Target, a bacterial PIN domain-containing protein: MYTLDTNAIIYYLNGDKDAVQFLNKILARPVTLYVSAMVEIELFSSKNVSQIELSNIEAILETTFNVPIDSRVARLAAKLRRDFNIKIPDSAIAATALLTNTTLITRNDKDFRKIPDLKLERI

Starting binder, a nanobody (VHH): QVQLQESGGGLVQAGGSLRLSCTVSGRLLSNSALGWFRQAAGKGREFVAAMLWGRDSTYHTDSVKGRFTISKDSAKNTMYLQMNSLKPEDTAVYYCAHNNGGLFGVKPENYPNWGQGTQVTVSS

Predicted starting complex, target first:
Amino acid sequence: MYTLDTNAIIYYLNGDKDAVQFLNKILARPVTLYVSAMVEIELFSSKNVSQIELSNIEAILETTFNVPIDSRVARLAAKLRRDFNIKIPDSAIAATALLTNTTLITRNDKDFRKIPDLKLERI
Amino acid sequence: QVQLQESGGGLVQAGGSLRLSCTVSGRLLSNSALGWFRQAAGKGREFVAAMLWGRDSTYHTDSVKGRFTISKDSAKNTMYLQMNSLKPEDTAVYYCAHNNGGLFGVKPENYPNWGQGTQVTVSS
């Protein structure tokens, strides 16, 4: 089971070779994918989003389990932010992966590597 | 791994209708994505429509929205594309495409499995 970072989704949707190859491999069998509400904010925050891009994002979100930022997620994210100097969006995403006990899939793993208990797969 | 077989292509006059079928051999998961793409002569493969096998969600490119309808028959492991109000610019080879779910997109790279295609020709 996995948690998806925003950039993993964007690279997949854009047909990026490494992202497509990796994600198609894990999707060859049933798998549960988690997406933080923070990722949803980031995906829908893009300016000048085309109708086709909106349809892609909606389809991704329909096939994943959306995780809200409730108090439990928020307080863990706050701790990660204090302890590792991580920006709020990334801390919420990391907290989601930790609380679901999943591997975080991301392209930009620099800040996430600071978190020793976080399982990472860089695409 | 699944195998895909398209059928139902042919020659039709502008304004006419055709229904394409994509029969799937092998196991389809509830989150499997099935899509229709088309390729006009000298062009790349263009997204037409897609569905998630076990859900009600369907997606259509703007140029076919309202004219084309994607549907399924779960008992026959078959996806359909109902094409109404056909135009000469709809002339293409139509392909069925599949991925094993989770994520789907509107690009050919998002689909590892493809059928052989069926020709649709719309005369004016």

The site was a mostly helical surface combining the target's hydrophobic Tyr12, Leu27, Ile52, Ala59 and Ile60 with its polar Asn56, Glu62 and Thr63. The nanobody met it through all three CDR loops. Residues are numbered sequentially along each chain, not by an antibody scheme.

All structures and effects on binding are a prediction model's presumably reasonable guesses, and none was measured. Each mutant was built from and compared with the reference, the best design up to then, beginning with the starting nanobody.

## Mutant 1

L103V in CDR3 was predicted to weaken binding. Leu103 had packed against the target's Tyr12, Leu23, Leu27 and Ile60, with a backbone hydrogen bond to Tyr12. The mutant could not be placed reliably; valine was probably too short for this hydrophobic pocket.

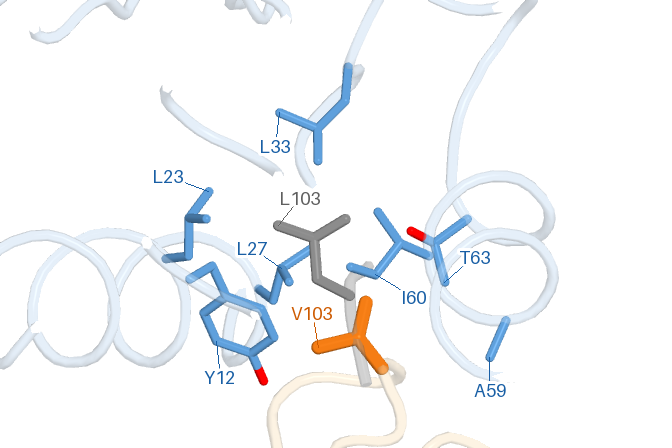
L103V near target Tyr12, Leu27 and Ile60, with the old side chain gray, the new one orange and target residues blue. In every panel, a dashed line is a polar contact in that particular model; the text counts only contacts that most of the models share.

## Mutant 2

Y59H in CDR2 with G105N in CDR3 weakened predicted binding. Tyr59 had rested on the target's Ser55 and Ala59, while Gly105 grazed its Leu13 and Asn56. The new pose was uncertain, and either a smaller ring or crowding by asparagine could have been responsible.

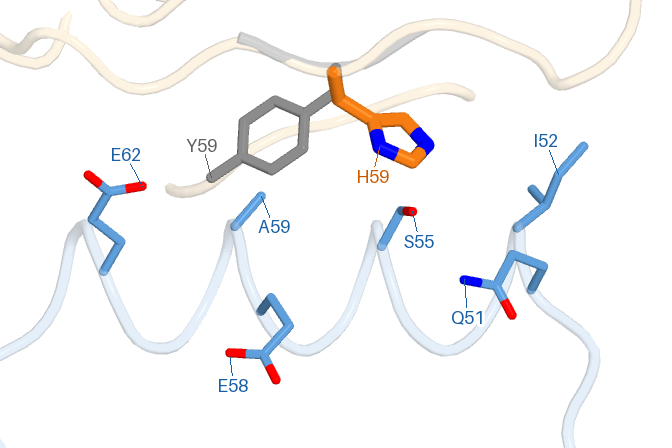
Y59H overlaid on the earlier pose, near target Ser55 and Ala59.

## Mutant 3

For G102A in CDR3, the prediction was weaker binding. The backbone of Gly102 had hydrogen-bonded to the target's Thr63. Alanine can make the same bond, and with no dependable pose, the contacts did not explain the loss.

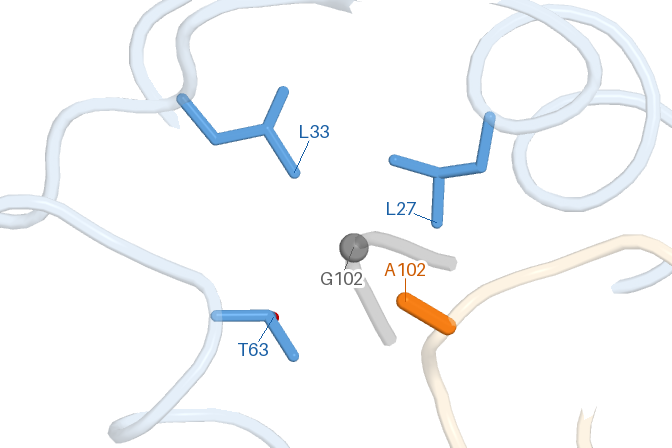
G102A near target Leu27, Leu33 and Thr63.

## Mutant 4

Together, L29R in CDR1 and S57D in CDR2 were predicted to weaken binding. Leu29 had touched the target's Pro30, and Ser57 had hydrogen-bonded to its Glu62. The binding mode became unclear, possibly because aspartate put a negative charge beside that glutamate.

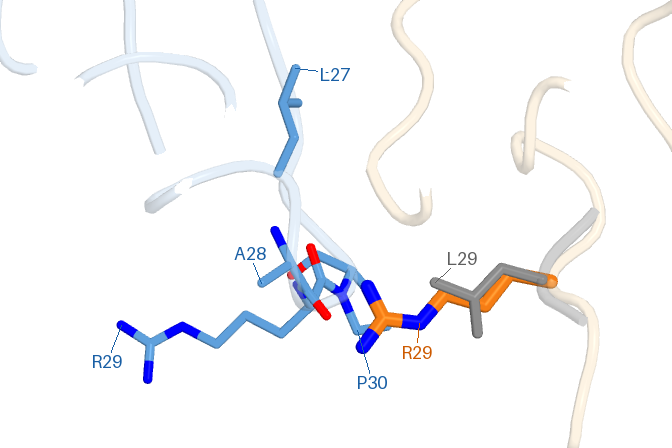
L29R overlaid on the earlier pose, near target Ala28 and Pro30.

## Mutant 5

Binding was predicted to weaken with G101Y and N110L, both in CDR3. Gly101 had only brushed the target's Leu27, whereas Asn110 had packed on its Tyr12 and hydrogen-bonded to that residue's backbone. No trustworthy pose emerged. Leucine's side chain cannot donate such a bond, though tyrosine's bulk may also have mattered.

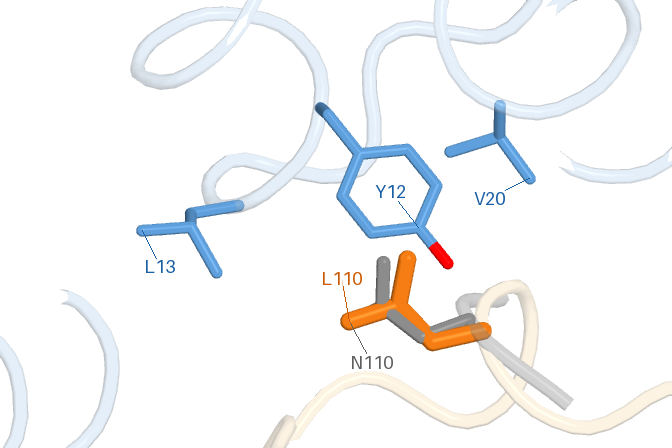
N110L near target Tyr12, Leu13 and Val20.

## Mutant 6

N100S and N110H in CDR3 were predicted to strengthen binding, and this mutant became the reference. Ser100 gave up the asparagine's contacts with the target's Ala28. His110 kept a hydrogen bond to the backbone of target Tyr12 and packed on both Tyr12 and Leu13, suggesting that a small polar ring suited the spot.

Elsewhere, the binder's Phe104 gained a backbone hydrogen bond to target Asn56 and Glu109 reached target Gly15, while Leu52, Arg55 and Gly102 lost contacts with target Glu62 or Thr63. Neither replacement could be credited alone.

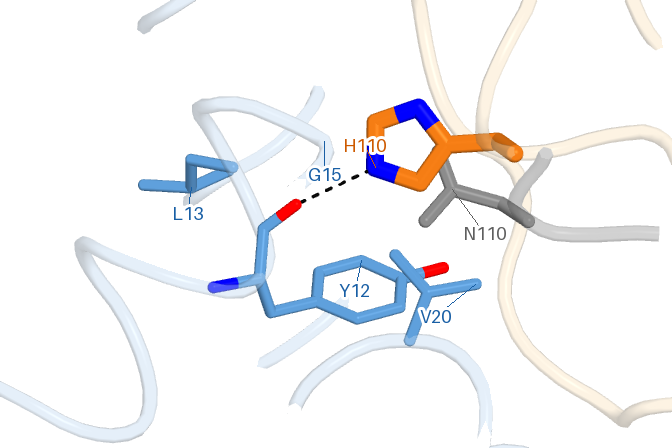
N110H near target Tyr12, Leu13 and Gly15.

## Mutant 7

R55M in CDR2, with F104N and V106T in CDR3, was predicted to weaken binding greatly. Arg55 had formed a salt bridge with the target's Glu62, Phe104 had covered its Asn56 and Ala59, and Val106 its Ile52 and Asn56. Removing a charge while making two hydrophobic residues polar plausibly explained why no convincing pose remained.

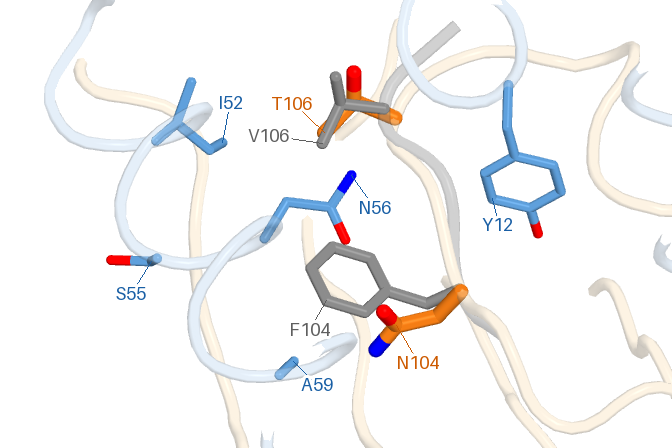
F104N and V106T near target Ile52, Asn56 and Ala59.

## Mutant 8

Predicted binding weakened sharply with Y59Q and G101A. Tyr59 had lain against the target's Ala59, and Gly101 had skimmed its Asn24. The mutant's placement was unreliable, so loss of the ring could not be separated from any constraint alanine put on the loop.

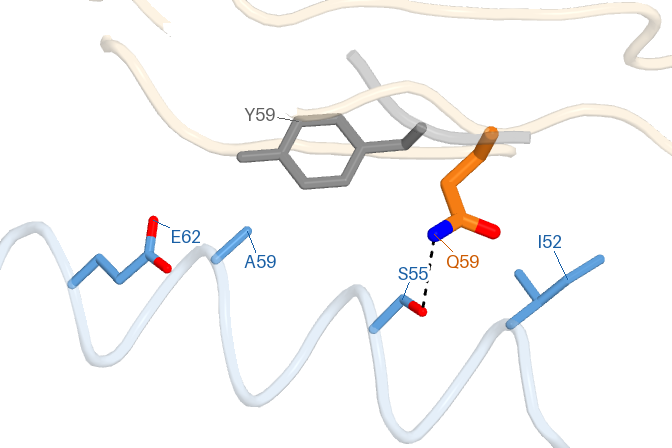
Y59Q near target Ser55, Ala59 and Glu62.

## Mutant 9

The pair G101S and L103I was predicted to weaken binding. Ser101 gained packing on the target's Asn24 and Leu27. Ile103 kept target Tyr12, Leu27 and Ile60 but lost leucine's contact with Thr63 and its backbone hydrogen bond to Tyr12. The binder's Tyr59 and Asn99 also lost contacts. Like valine, isoleucine branches close to the backbone, which may have fitted the pocket poorly.

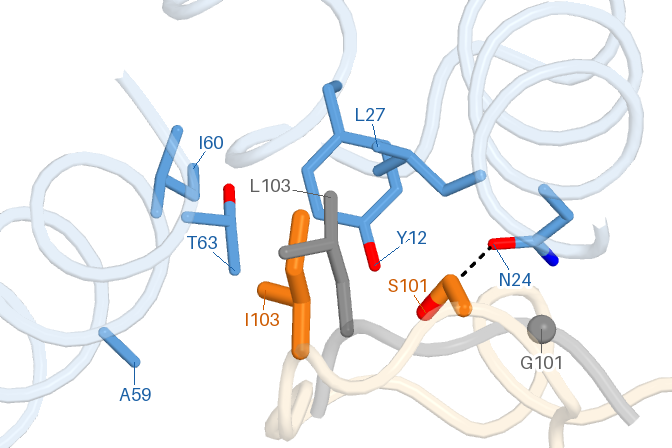
L103I and G101S near target Tyr12, Asn24, Leu27 and Ile60.

## Mutant 10

Much weaker binding was predicted for G102R, L103T and G105S. Both glycines had made only glancing contact with the target, while Leu103 had occupied the pocket. The pose was unresolved. Short, polar threonine seemed a poor match for a hydrophobic recess, but the other replacements could have contributed.

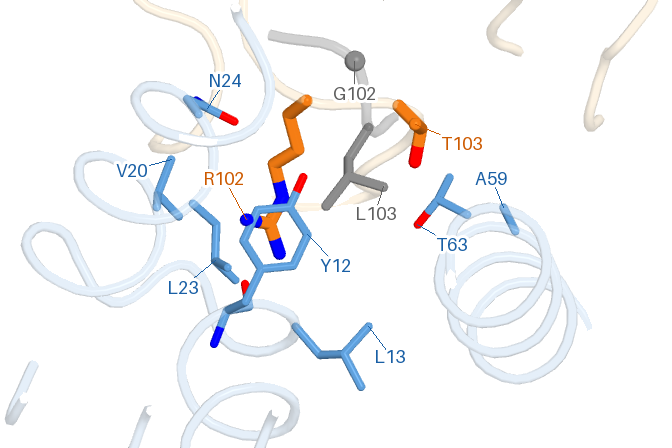
L103T and G102R overlaid on the earlier pose, near target Tyr12, Leu23 and Thr63.

## Mutant 11

L29R, combined with N99L and V106I in CDR3, strengthened predicted binding and was carried forward. Position 29 had no stable target contact before or after. Leu99 packed on the target's Asn24, where asparagine had hydrogen-bonded. Ile106 stayed on target Ile52 and touched Glu53 instead of Asn56. Added hydrophobic surface may have helped, though no replacement was tested alone.

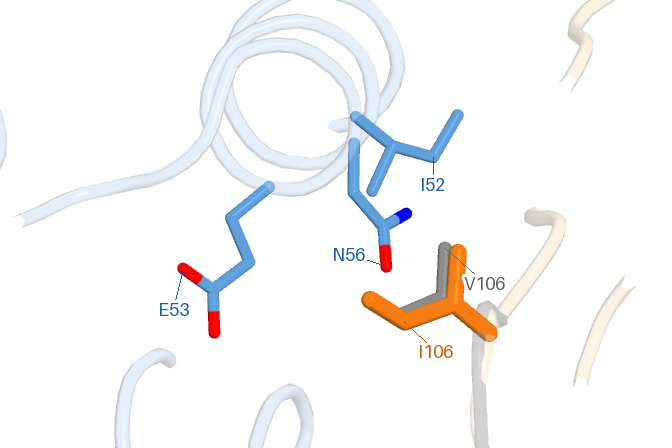
V106I near target Ile52, Glu53 and Asn56.

## Mutant 12

On its own, L103F was predicted to strengthen binding, giving a new reference. Phe103 retained leucine's packing on the target's Tyr12, Leu27, Ile60 and Thr63 and added Ala59. The broader ring apparently filled the pocket more completely.

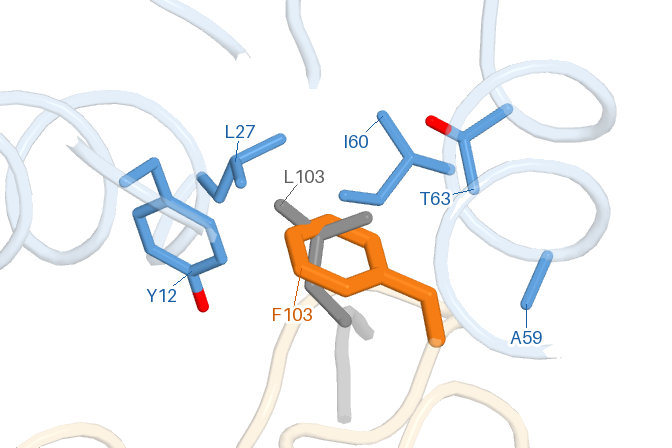
L103F near target Tyr12, Leu27, Ala59, Ile60 and Thr63.

## Mutant 13

H110Y was predicted to weaken binding severely. His110 had packed on the target's Tyr12 and Leu13, hydrogen-bonded to the Tyr12 backbone, and bonded through its own backbone to target Asn24. The mutant had no credible pose. Tyrosine is longer and probably could not place a donor where histidine or asparagine had.

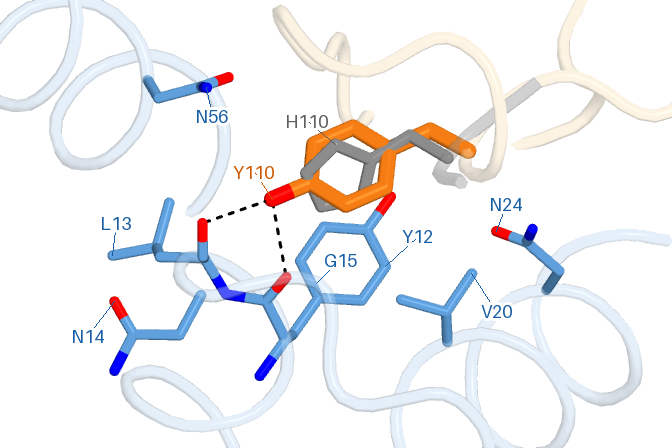
H110Y near target Tyr12, Leu13 and Asn24.

## Mutant 14

With Y59M, F103W and K107N in place, predicted binding weakened markedly. Trp103 lost target Ala59 but reached Leu4, Leu23 and Leu33 and hydrogen-bonded to Thr63. Met59 touched target Ile52 and Asn56 as well as Ser55, while Asn107 scarcely met target Asn14 and Gly15, where lysine had packed.

The binder's Leu99 gained packing on target Asn24, but Phe104 lost its packing on target Ile52, Ser55 and Asn56. Tryptophan or methionine may have displaced it, so that new contacts came at a neighbor's expense.

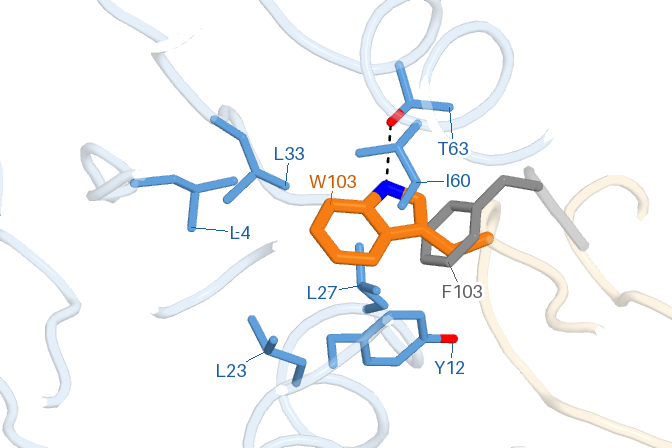
F103W near target Leu4, Tyr12, Leu23, Leu33 and Thr63.

## Mutant 15

F104N alone was predicted to weaken binding substantially. Phe104 had spread over the target's Ile52, Ser55, Asn56 and Ala59, with a backbone hydrogen bond to Asn56. No firm pose was found, and since asparagine has the same backbone groups, the lost ring was the likely cause.

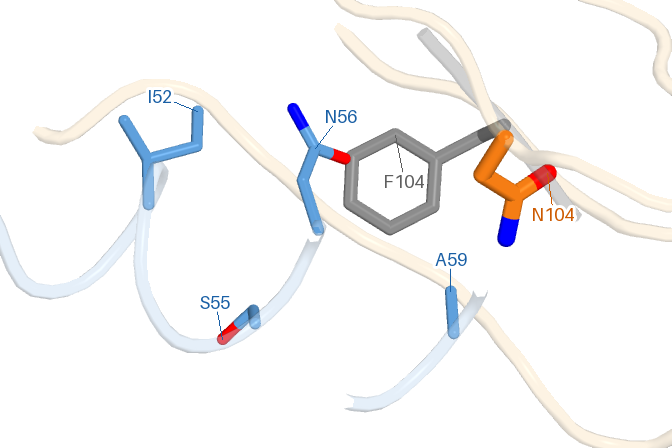
F104N near target Ile52, Ser55, Asn56 and Ala59.

## Mutant 16

S100L and G102P were predicted to strengthen binding, and both were kept. Leu100 packed on the target's Ala28, where serine had made no lasting contact. Pro102 packed on target Leu27 and Thr63, whereas glycine had barely reached Ala59 and Thr63. Proline may also have stiffened the loop as alanine would not, but the two replacements were not separated.

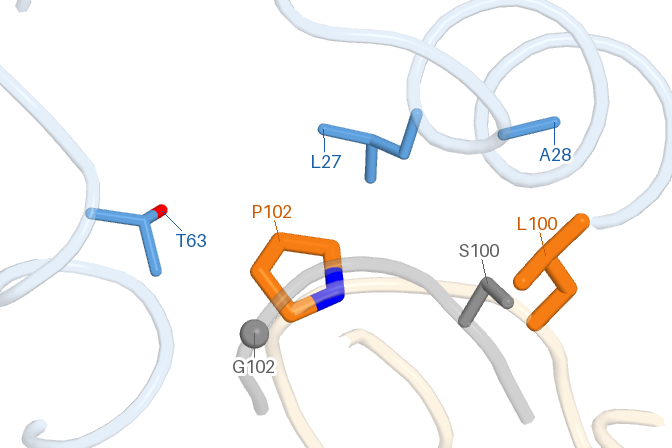
G102P and S100L near target Leu27, Ala28 and Thr63.

## Overall result

The best design was mutant 16: QVQLQESGGGLVQAGGSLRLSCTVSGRLRSNSALGWFRQAAGKGREFVAAMLWGRDSTYHTDSVKGRFTISKDSAKNTMYLQMNSLKPEDTAVYYCAHLLGPFFGIKPEHYPNWGQGTQVTVSS

It carried L29R, N99L, N100L, G102P, L103F, V106I and N110H. Its modelled interface was confident, and its predicted binding was far stronger than that of the starting nanobody.

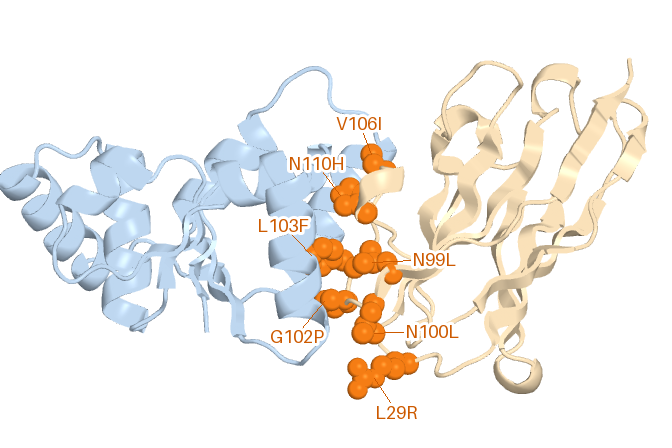
The final complex, with the target pale blue, the binder pale orange and side chains that differ from the start as orange spheres.

## What the target wants

The predictions favored a largely hydrophobic CDR3. Single replacements supported phenylalanine at 103, in the pocket lined by the target's Tyr12, Leu27 and Ile60; phenylalanine at 104, across its Ile52 to Ala59 helix face; and histidine over tyrosine at 110, bonding to its Tyr12 backbone.

With less direct support, they favored Leu100, Pro102 and Ile106 against the target's Ala28, Leu27 and Ile52, respectively. The binder's Arg55 paired with target Glu62, Tyr59 covered target Ser55, and Lys107 lay on target Asn14 and Gly15.

The clearest things to avoid were valine at 103, alanine at 102, asparagine at 104 and tyrosine at 110. Isoleucine, threonine or tryptophan at 103, and replacements of Tyr59, Gly101 or Gly105, also accompanied weaker predicted binding, though always alongside other changes.